Biochemist: The target is a bacterial SatD family protein: MAQHYIVMADIVRSSVYDGDLLMPEFKKVVEECNQAYREKLLSPFTITLGDEFQGVADSLRSAVEAILFLEDRLLTVHPVFSLRYVLVYGAIDTPVNPEIAYGMAGHGLTAAREILAKKRRGRLRFQLNLPDHPYSQELQMLFRLLELLAGHWKQKDYVLIKELLANSSDMAVAALFEKTASQIWKRRKTLQIEEFTSVKELLIRTVDYCERDRHA

The starting binder is: MSKKEKLIKIIEKKIKNIMANLLEILLNDSGIDNPDFEKFLKIFEKVFYKLLKSEFKDDDDDDDDDD

Here is the predicted structure of the unmutated complex.
């Protein structure tokens, strides 16, 4: 009975959208993630029930990186939507399907689906269930901090935010947006880009410590 | 102590432990005298208090945005 990193996700409040506009964008984002992480996903993220996907990553690091890839990509979707994720380390009793995340069974998949189905805490966008992993509570907290920092960003600023996250040079970003470097510096400050980047960096470092110490 | 006060104390202890572990990870990578350590400490202190405020008082941070 093999233990795996299972990722499940759904669209936050999918019913408030025009499905004819939402679903093509959702499918595109999932496909782009699968292409970027082709070598890191044991089973690609597969849309299972319209507004939901599931898949299997080859490691904790790969699961976390794929989630962060999706979060960055969601800054450029139209219509704008958010995903809610569950990451579970748990059993898959059947062979893992490398082509489609279908036809698998196991307690880990049941646990992930149960967590995704419960909306008890309202706006928790990231839920981790990593039994016997060191730093699992720290990883959960770091995702919550990313959610809080990004939660204050407004849709009108998403294009700027994506560029600020990708490029630390205020002068370079200023040229793209026809602004001064001083204006970009101020926007970087008020959008808390440095805080977000630092939390994301610490998240990845904490994943590395978790993976290192799991077998110590 | 009331039930609410006991719950708050448990949450505070858990958050302190999580913060200590995260700062230890950061310290191991940056060193205590490194300017990056001081910067990260200030950032995480602010973010942690924002989290605590959000968990105890509905999210009402309207914040200030400069142009």
């Amino acid at each position: 009975m093999a233990q795996h990193y299972i990722v499940m996700a759904d669209i936050v409040r999918s019913s408030v959208y025009d499905g004819d506009l939402l679903m093509p964008e959702f499918k595109k984002v999932v496909e782009e993630c699968n292409q970027a992480y082709r070598e890191k996903l044991l089973s690609p993220f597969t849309i299972t029930l319209g507004d939901e996907f599931q898949g299997v990553a080859d490691s904790l690091r790969s699961a976390v990186e794929a989630i962060l890839f999706l979060e960055d990509r969601l800054l450029t979707v139209h219509p704008v939507f958010s995903l809610r994720y569950v990451l579970v380390y748990g059993a898959i009793d059947t062979p893992v399907n490398p082509e489609i995340a279908y036809g698998m069974a196991g307690h880990g998949l049941t646990a992930a689906r149960e967590i995704l189905a419960k909306k008890r805490r309202g706006r928790l966008r990231f839920q981790l269930n990593l039994p016997d992993h060191p730093y699992s509570q720290e990883l959960q907290m770091l995702f919550r901090l990313l959610e809080l920092l990004a939660g204050h960003w407004k849709q009108k600023d998403y294009v700027l935010i994506k560029e600020l996250l990708a490029n630390s040079s205020d002068m370079a970003v200023a040229a793209l947006f026809e602004k001064t470097a001083s204006q970009i510096w101020k926007r970087r400050k008020t959008l808390q880009i440095e805080e977000f980047t630092s939390v994301k960096e610490l998240l990845i470092r904490t994943v590395d410590y978790c993976e290192r110490d799991r077998h110590a | 102590m009331s039930k609410k006060e006991k719950l708050i104390k448990i949450i505070e202890k858990k958050i302190k432990n999580i913060m200590a572990n995260l700062l230890e990870i950061l310290l191991n990578d940056s060193g205590i005298d490194n300017p990056d350590f001081e910067k990260f400490l200030k950032i995480f202190e602010k973010v942690f208090y924002k989290l605590l405020k959000s968990e105890f008082k509905d999210d009402d941070d309207d914040d200030d945005d400069d142009d």

Structural biologist: All structures and changes in binding here are computed, not measured.

Biochemist: Does F40H/F48L in the binder damage the interface?

Structural biologist: Yes, predicted binding suffers, so the start remains our template. In the binder's second helix, F40 rests on target S198, while F48 has no lasting contact. The variant cannot be placed reliably, and either substitution could be responsible.

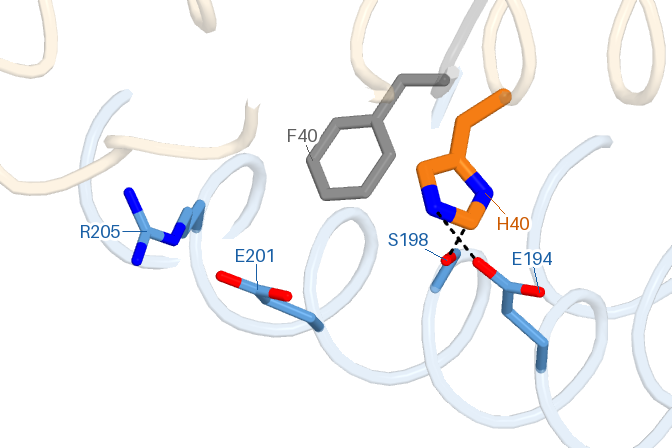
F40H near target E194, S198, E201 and R205, with the old side chain gray, the new one orange and target residues blue. Throughout, dashed lines are the polar contacts of just the one model drawn; the description keeps to bonds found in a majority of the models.

Biochemist: Tell me plainly whether I18R helps or harms.

Structural biologist: It harms predicted binding and is dropped. I18, in the first helix, lies against target Q137, E138 and M141. Arginine leaves the binder's placement uncertain; perhaps a flexible, charged side chain covers M141 poorly, despite the nearby glutamate.

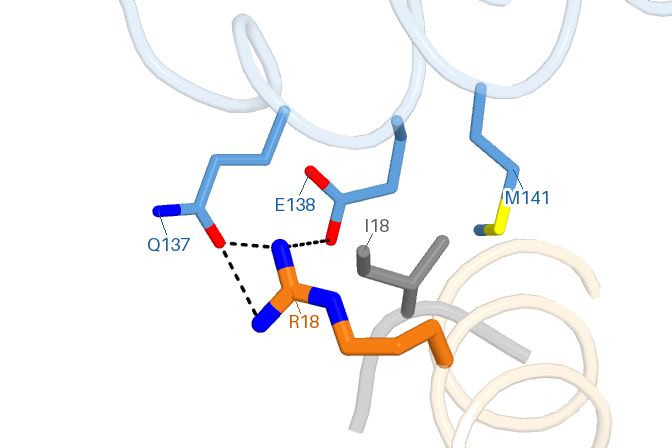
I18R beside target Q137, E138 and M141.

Biochemist: Does V47L bring stronger binding than the template's?

Structural biologist: Yes, stronger binding is predicted, and this becomes the template. Both side chains meet target L145 and L149 from the second helix, but the longer leucine probably fills that hydrophobic patch better. Binder L22 also gains contact with target T206.

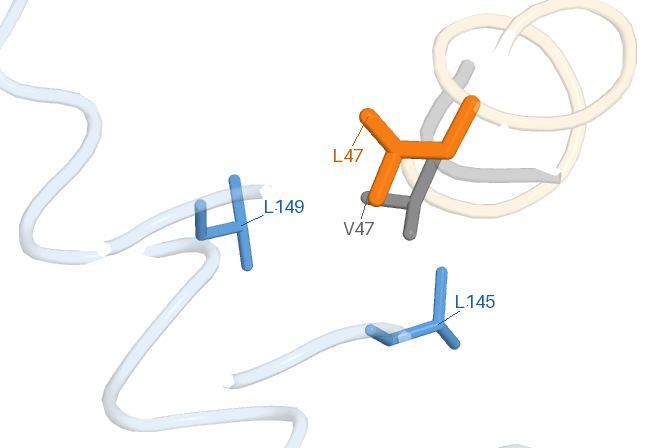
V47L beside target L145 and L149.

Biochemist: Quick check on F44L/K50M: gain, loss or wash?

Structural biologist: A predicted gain, and both carry forward. In the second helix, residue 44 trades target L145 for L202. K50 only grazed target L148, H152 and Q192, whereas methionine settles against L148 and L149, plausibly a better match for leucines. Binder M19 also picks up target M141. Neither substitution can take sole credit.

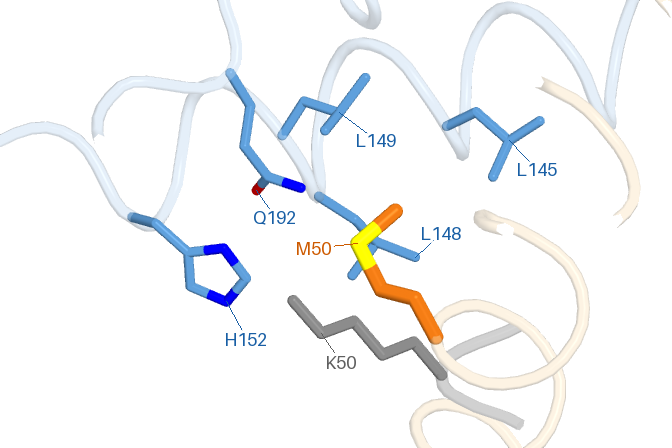
K50M with target L145, L148, L149, H152 and Q192.

Biochemist: Does D66E reduce affinity?

Structural biologist: No, predicted affinity seems steady, and the template stands. In the binder's acidic tail, aspartate brushes target K119, while glutamate forms a salt bridge with R120. An exposed ion pair on a flexible tail may be worth little.

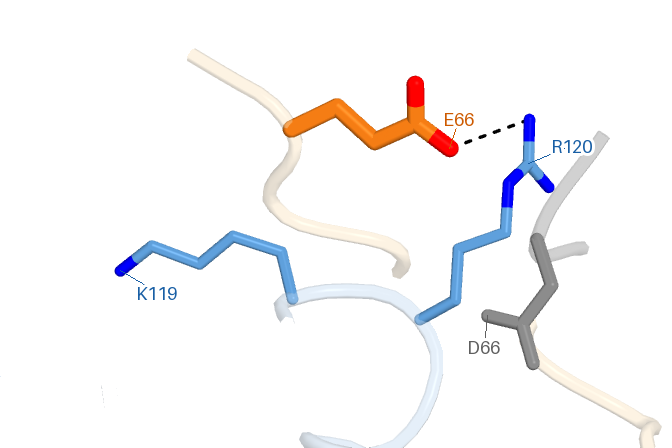
D66E near target K119 and R120, with the old binder overlaid on the new pose.

Biochemist: Would you keep L51W or drop it?

Structural biologist: Drop it; modelled binding suffers badly. L51, in the second helix, sits on target M141 and L145. With tryptophan no dependable pose emerges, suggesting the site cannot accommodate so large a ring.

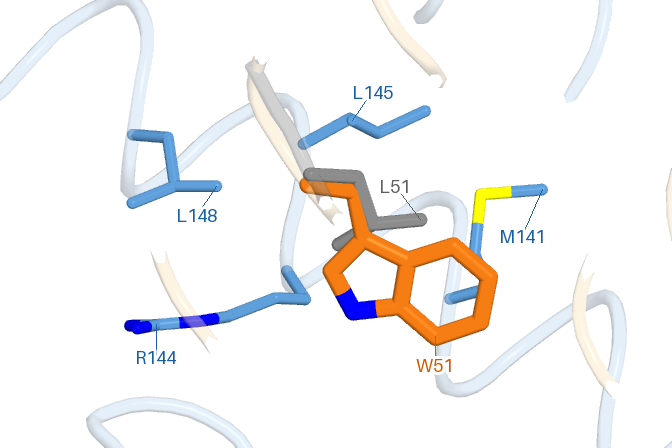
L51W with target M141, R144, L145 and L148.

Biochemist: Can you tell me whether I18Y/K42R damages the interface?

Structural biologist: No, it likely benefits predicted binding, and the template takes both. Y18 keeps isoleucine's contacts with target Q137, E138 and M141, perhaps offering a broad, uncharged face that arginine lacked. In the second helix, R42 forms a salt bridge with target E194, where lysine had no stable partner. Their contributions cannot be separated.

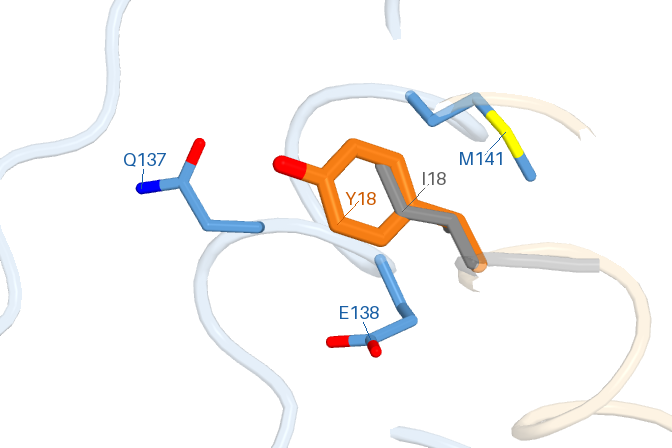
I18Y beside target Q137, E138 and M141.

Biochemist: Does F40Y/L51I help or harm?

Structural biologist: It greatly harms predicted binding, so neither is adopted. Y40 keeps target S198 and hydrogen-bonds to E201, but loses phenylalanine's packing against E201 and L202. I51 touches target M141, R144 and L145, as leucine did. Isoleucine branches closer to the backbone and may fit less well, though the contacts don't settle the blame.

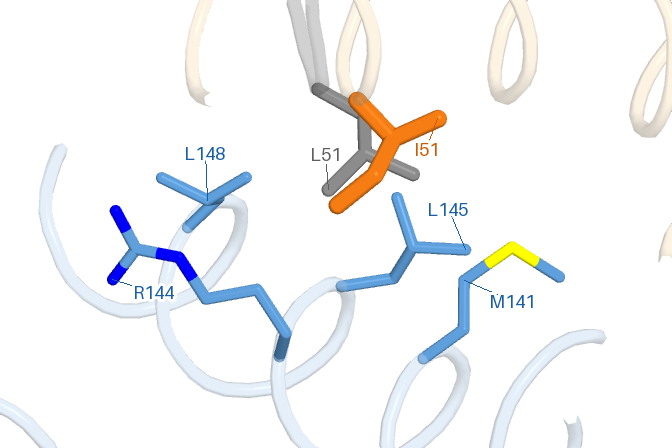
L51I with target M141, R144, L145 and L148.

Biochemist: Does L22I/F40Y bind more strongly than the template?

Structural biologist: Yes, the computed binding is stronger, making this the new template. In the first helix, I22 retains target E138, L142 and L202 but gives up T206, which binder I25 now contacts. Y40 preserves the packing on target S198, E201 and L202 and adds a hydrogen bond to E201. Binder D29 switches its salt bridge from target R212 to R205. Since tyrosine is tolerated here, L51I looks the likelier cause of the previous loss.

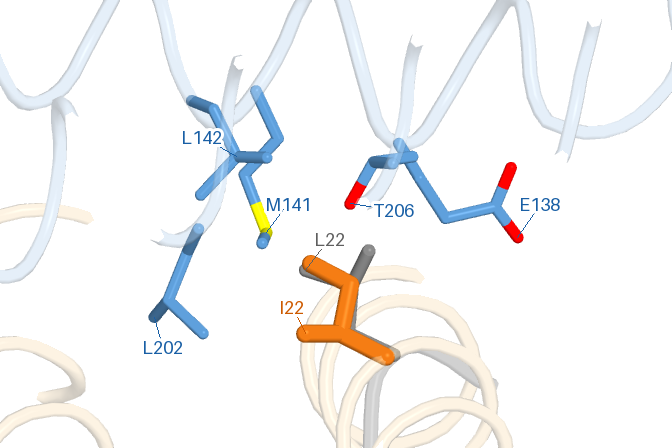
L22I with target E138, M141, L142, L202 and T206.

Biochemist: And I22S/L51F: gain, loss or wash?

Structural biologist: A large predicted loss, with no trustworthy pose, so we discard it. Small, polar serine probably cannot replace I22 against target E138, L142 and L202. Phenylalanine may crowd target M141, R144 and L145, where L51 fitted. Either or both could explain it.

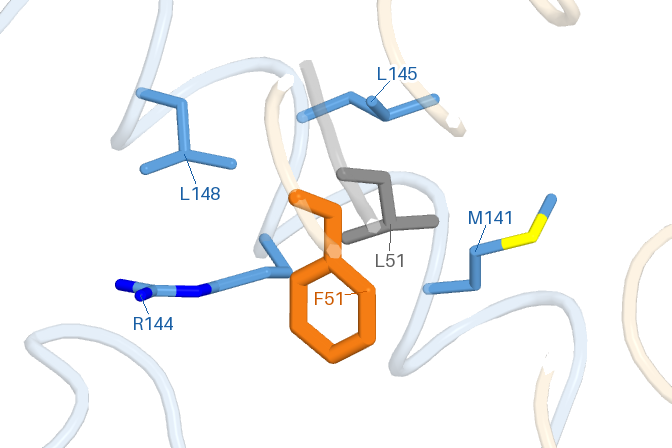
L51F with target M141, R144, L145 and L148, the variant overlaid on the earlier design's pose.

Biochemist: Does S54Q/D62E lower affinity?

Structural biologist: Yes, predicted affinity falls sharply, and the template stays. Residue 54, in the second helix, still contacts target L148, and tail residue 62 still just skims R121. Elsewhere, binder M50 loses target L149 and H152, and binder K46 loses E195, although binder E55 gains a salt bridge with target R144. The bulkier glutamine might displace the helix, but it isn't tested alone.

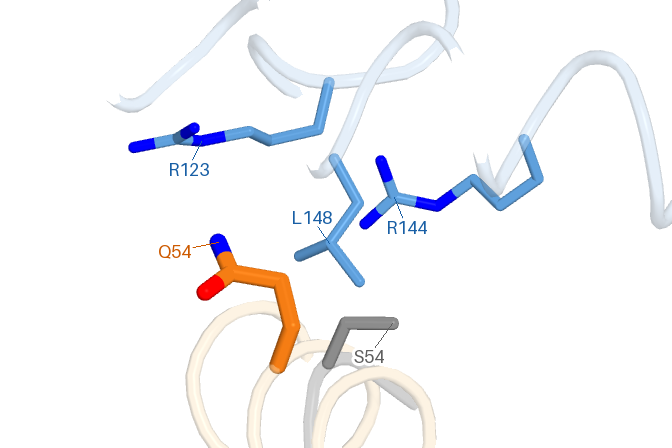
S54Q near target R123, R144 and L148.

Biochemist: Keep M19T or drop it?

Structural biologist: Drop it; binding is predicted to be much weaker. M19 reaches from the first helix to target M141, and the shorter, more polar threonine cannot hold that contact. Binder M50 also loses target H152. Long, nonpolar reach seems to matter at 19.

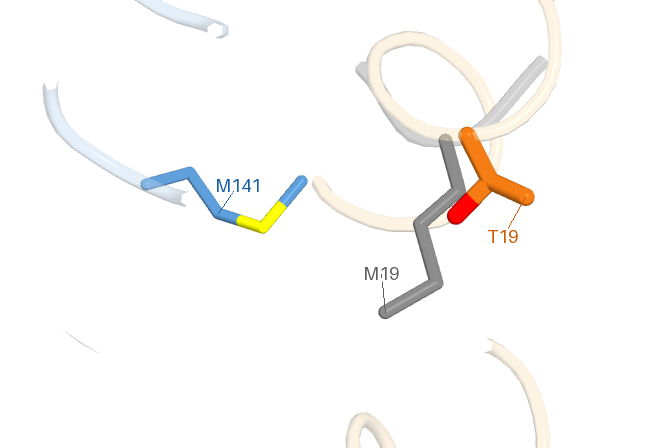
M19T beside target M141.

Biochemist: Does D65E damage the interface?

Structural biologist: No, predicted binding holds, and the template is unchanged. Neither acid at this tail position finds a consistent partner. Binder D64 loses its hydrogen bond to the backbone of target G122, apparently without cost.

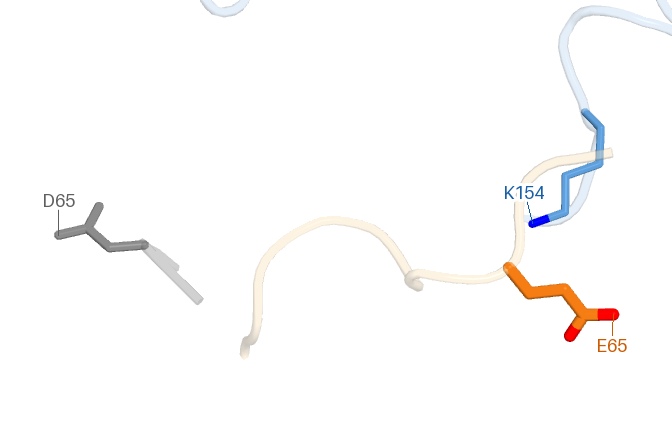
D65E near target K154, with the old binder overlaid on the new pose.

Biochemist: Plainly, does M19T/P35A help or harm?

Structural biologist: It harms modelled binding severely and is set aside. T19 hardly reaches target M141, which methionine packed against. Residue 35, at the start of the second helix, stays clear of the target as proline or alanine. M19T alone gives a large loss too, so it probably accounts for this one.

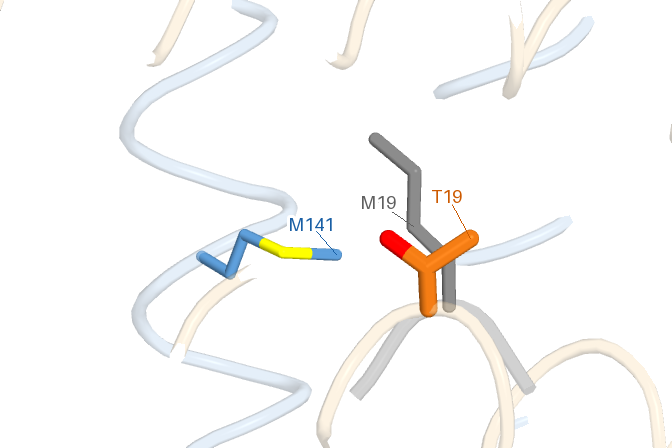
M19T, from the M19T/P35A design, beside target M141.

Biochemist: Does D64E strengthen binding?

Structural biologist: No, predicted binding about matches the template, which we retain. D64 leans on target R121 and hydrogen-bonds to the G122 backbone, while glutamate maintains neither contact. Again, the tail's contacts seem dispensable.

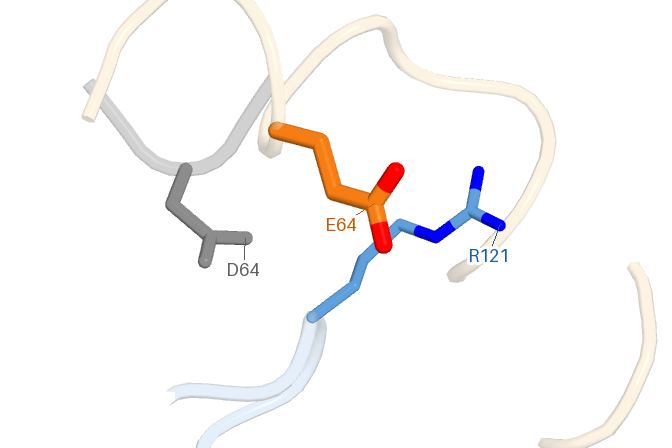
D64E near target R121, with the old binder overlaid on the new pose.

Biochemist: What about I15L: gain, loss or wash?

Structural biologist: A predicted loss, so I15 stays. Both side chains only graze target M141 from the first helix, which doesn't explain the result. Binder K46 loses target E195 and binder M50 loses H152, while binder L26 gains R205, so the helices may have shifted.

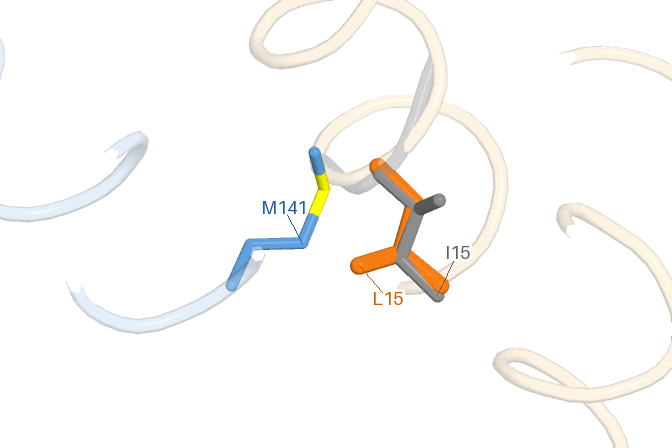
I15L beside target M141.

Biochemist: Which design is best overall?

Structural biologist: The one carrying I18Y/L22I/F40Y/K42R/F44L/V47L/K50M, with a confidently modelled interface and far better predicted binding than the start: MSKKEKLIKIIEKKIKNYMANILEILLNDSGIDNPDFEKYLRILEKLFYMLLKSEFKDDDDDDDDDD

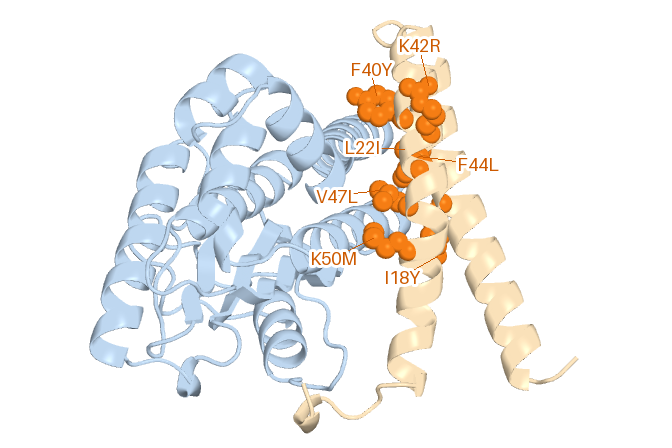
The final complex, with the target pale blue, the binder pale orange and side chains that differ from the start as orange spheres.

Biochemist: So what does this target want from a binder?

Structural biologist: The predictions favor two helices covering the hydrophobic surface formed by target M141, L142, L145, L148, L149 and L202. On the binder, that means leucine at 47 and 51, methionine's reach at 19, and aliphatic side chains such as I22, L44 and M50. At the rim they favor Y18 over target Q137, E138 and M141, Y40 hydrogen-bonding to target E201, and complementary charges such as binder D29 opposite target R205. Several of these arrived in pairs, so their individual value is uncertain.

They disfavor arginine at binder position 18, threonine at 19, leucine at 15 and tryptophan at 51. Isoleucine or phenylalanine at 51, serine at 22, histidine at 40 and glutamine at 54 are also suspect, though seen only alongside other substitutions. Swapping aspartate for glutamate at tail positions 64 to 66 makes little predicted difference; the close fit of the helices appears to matter far more.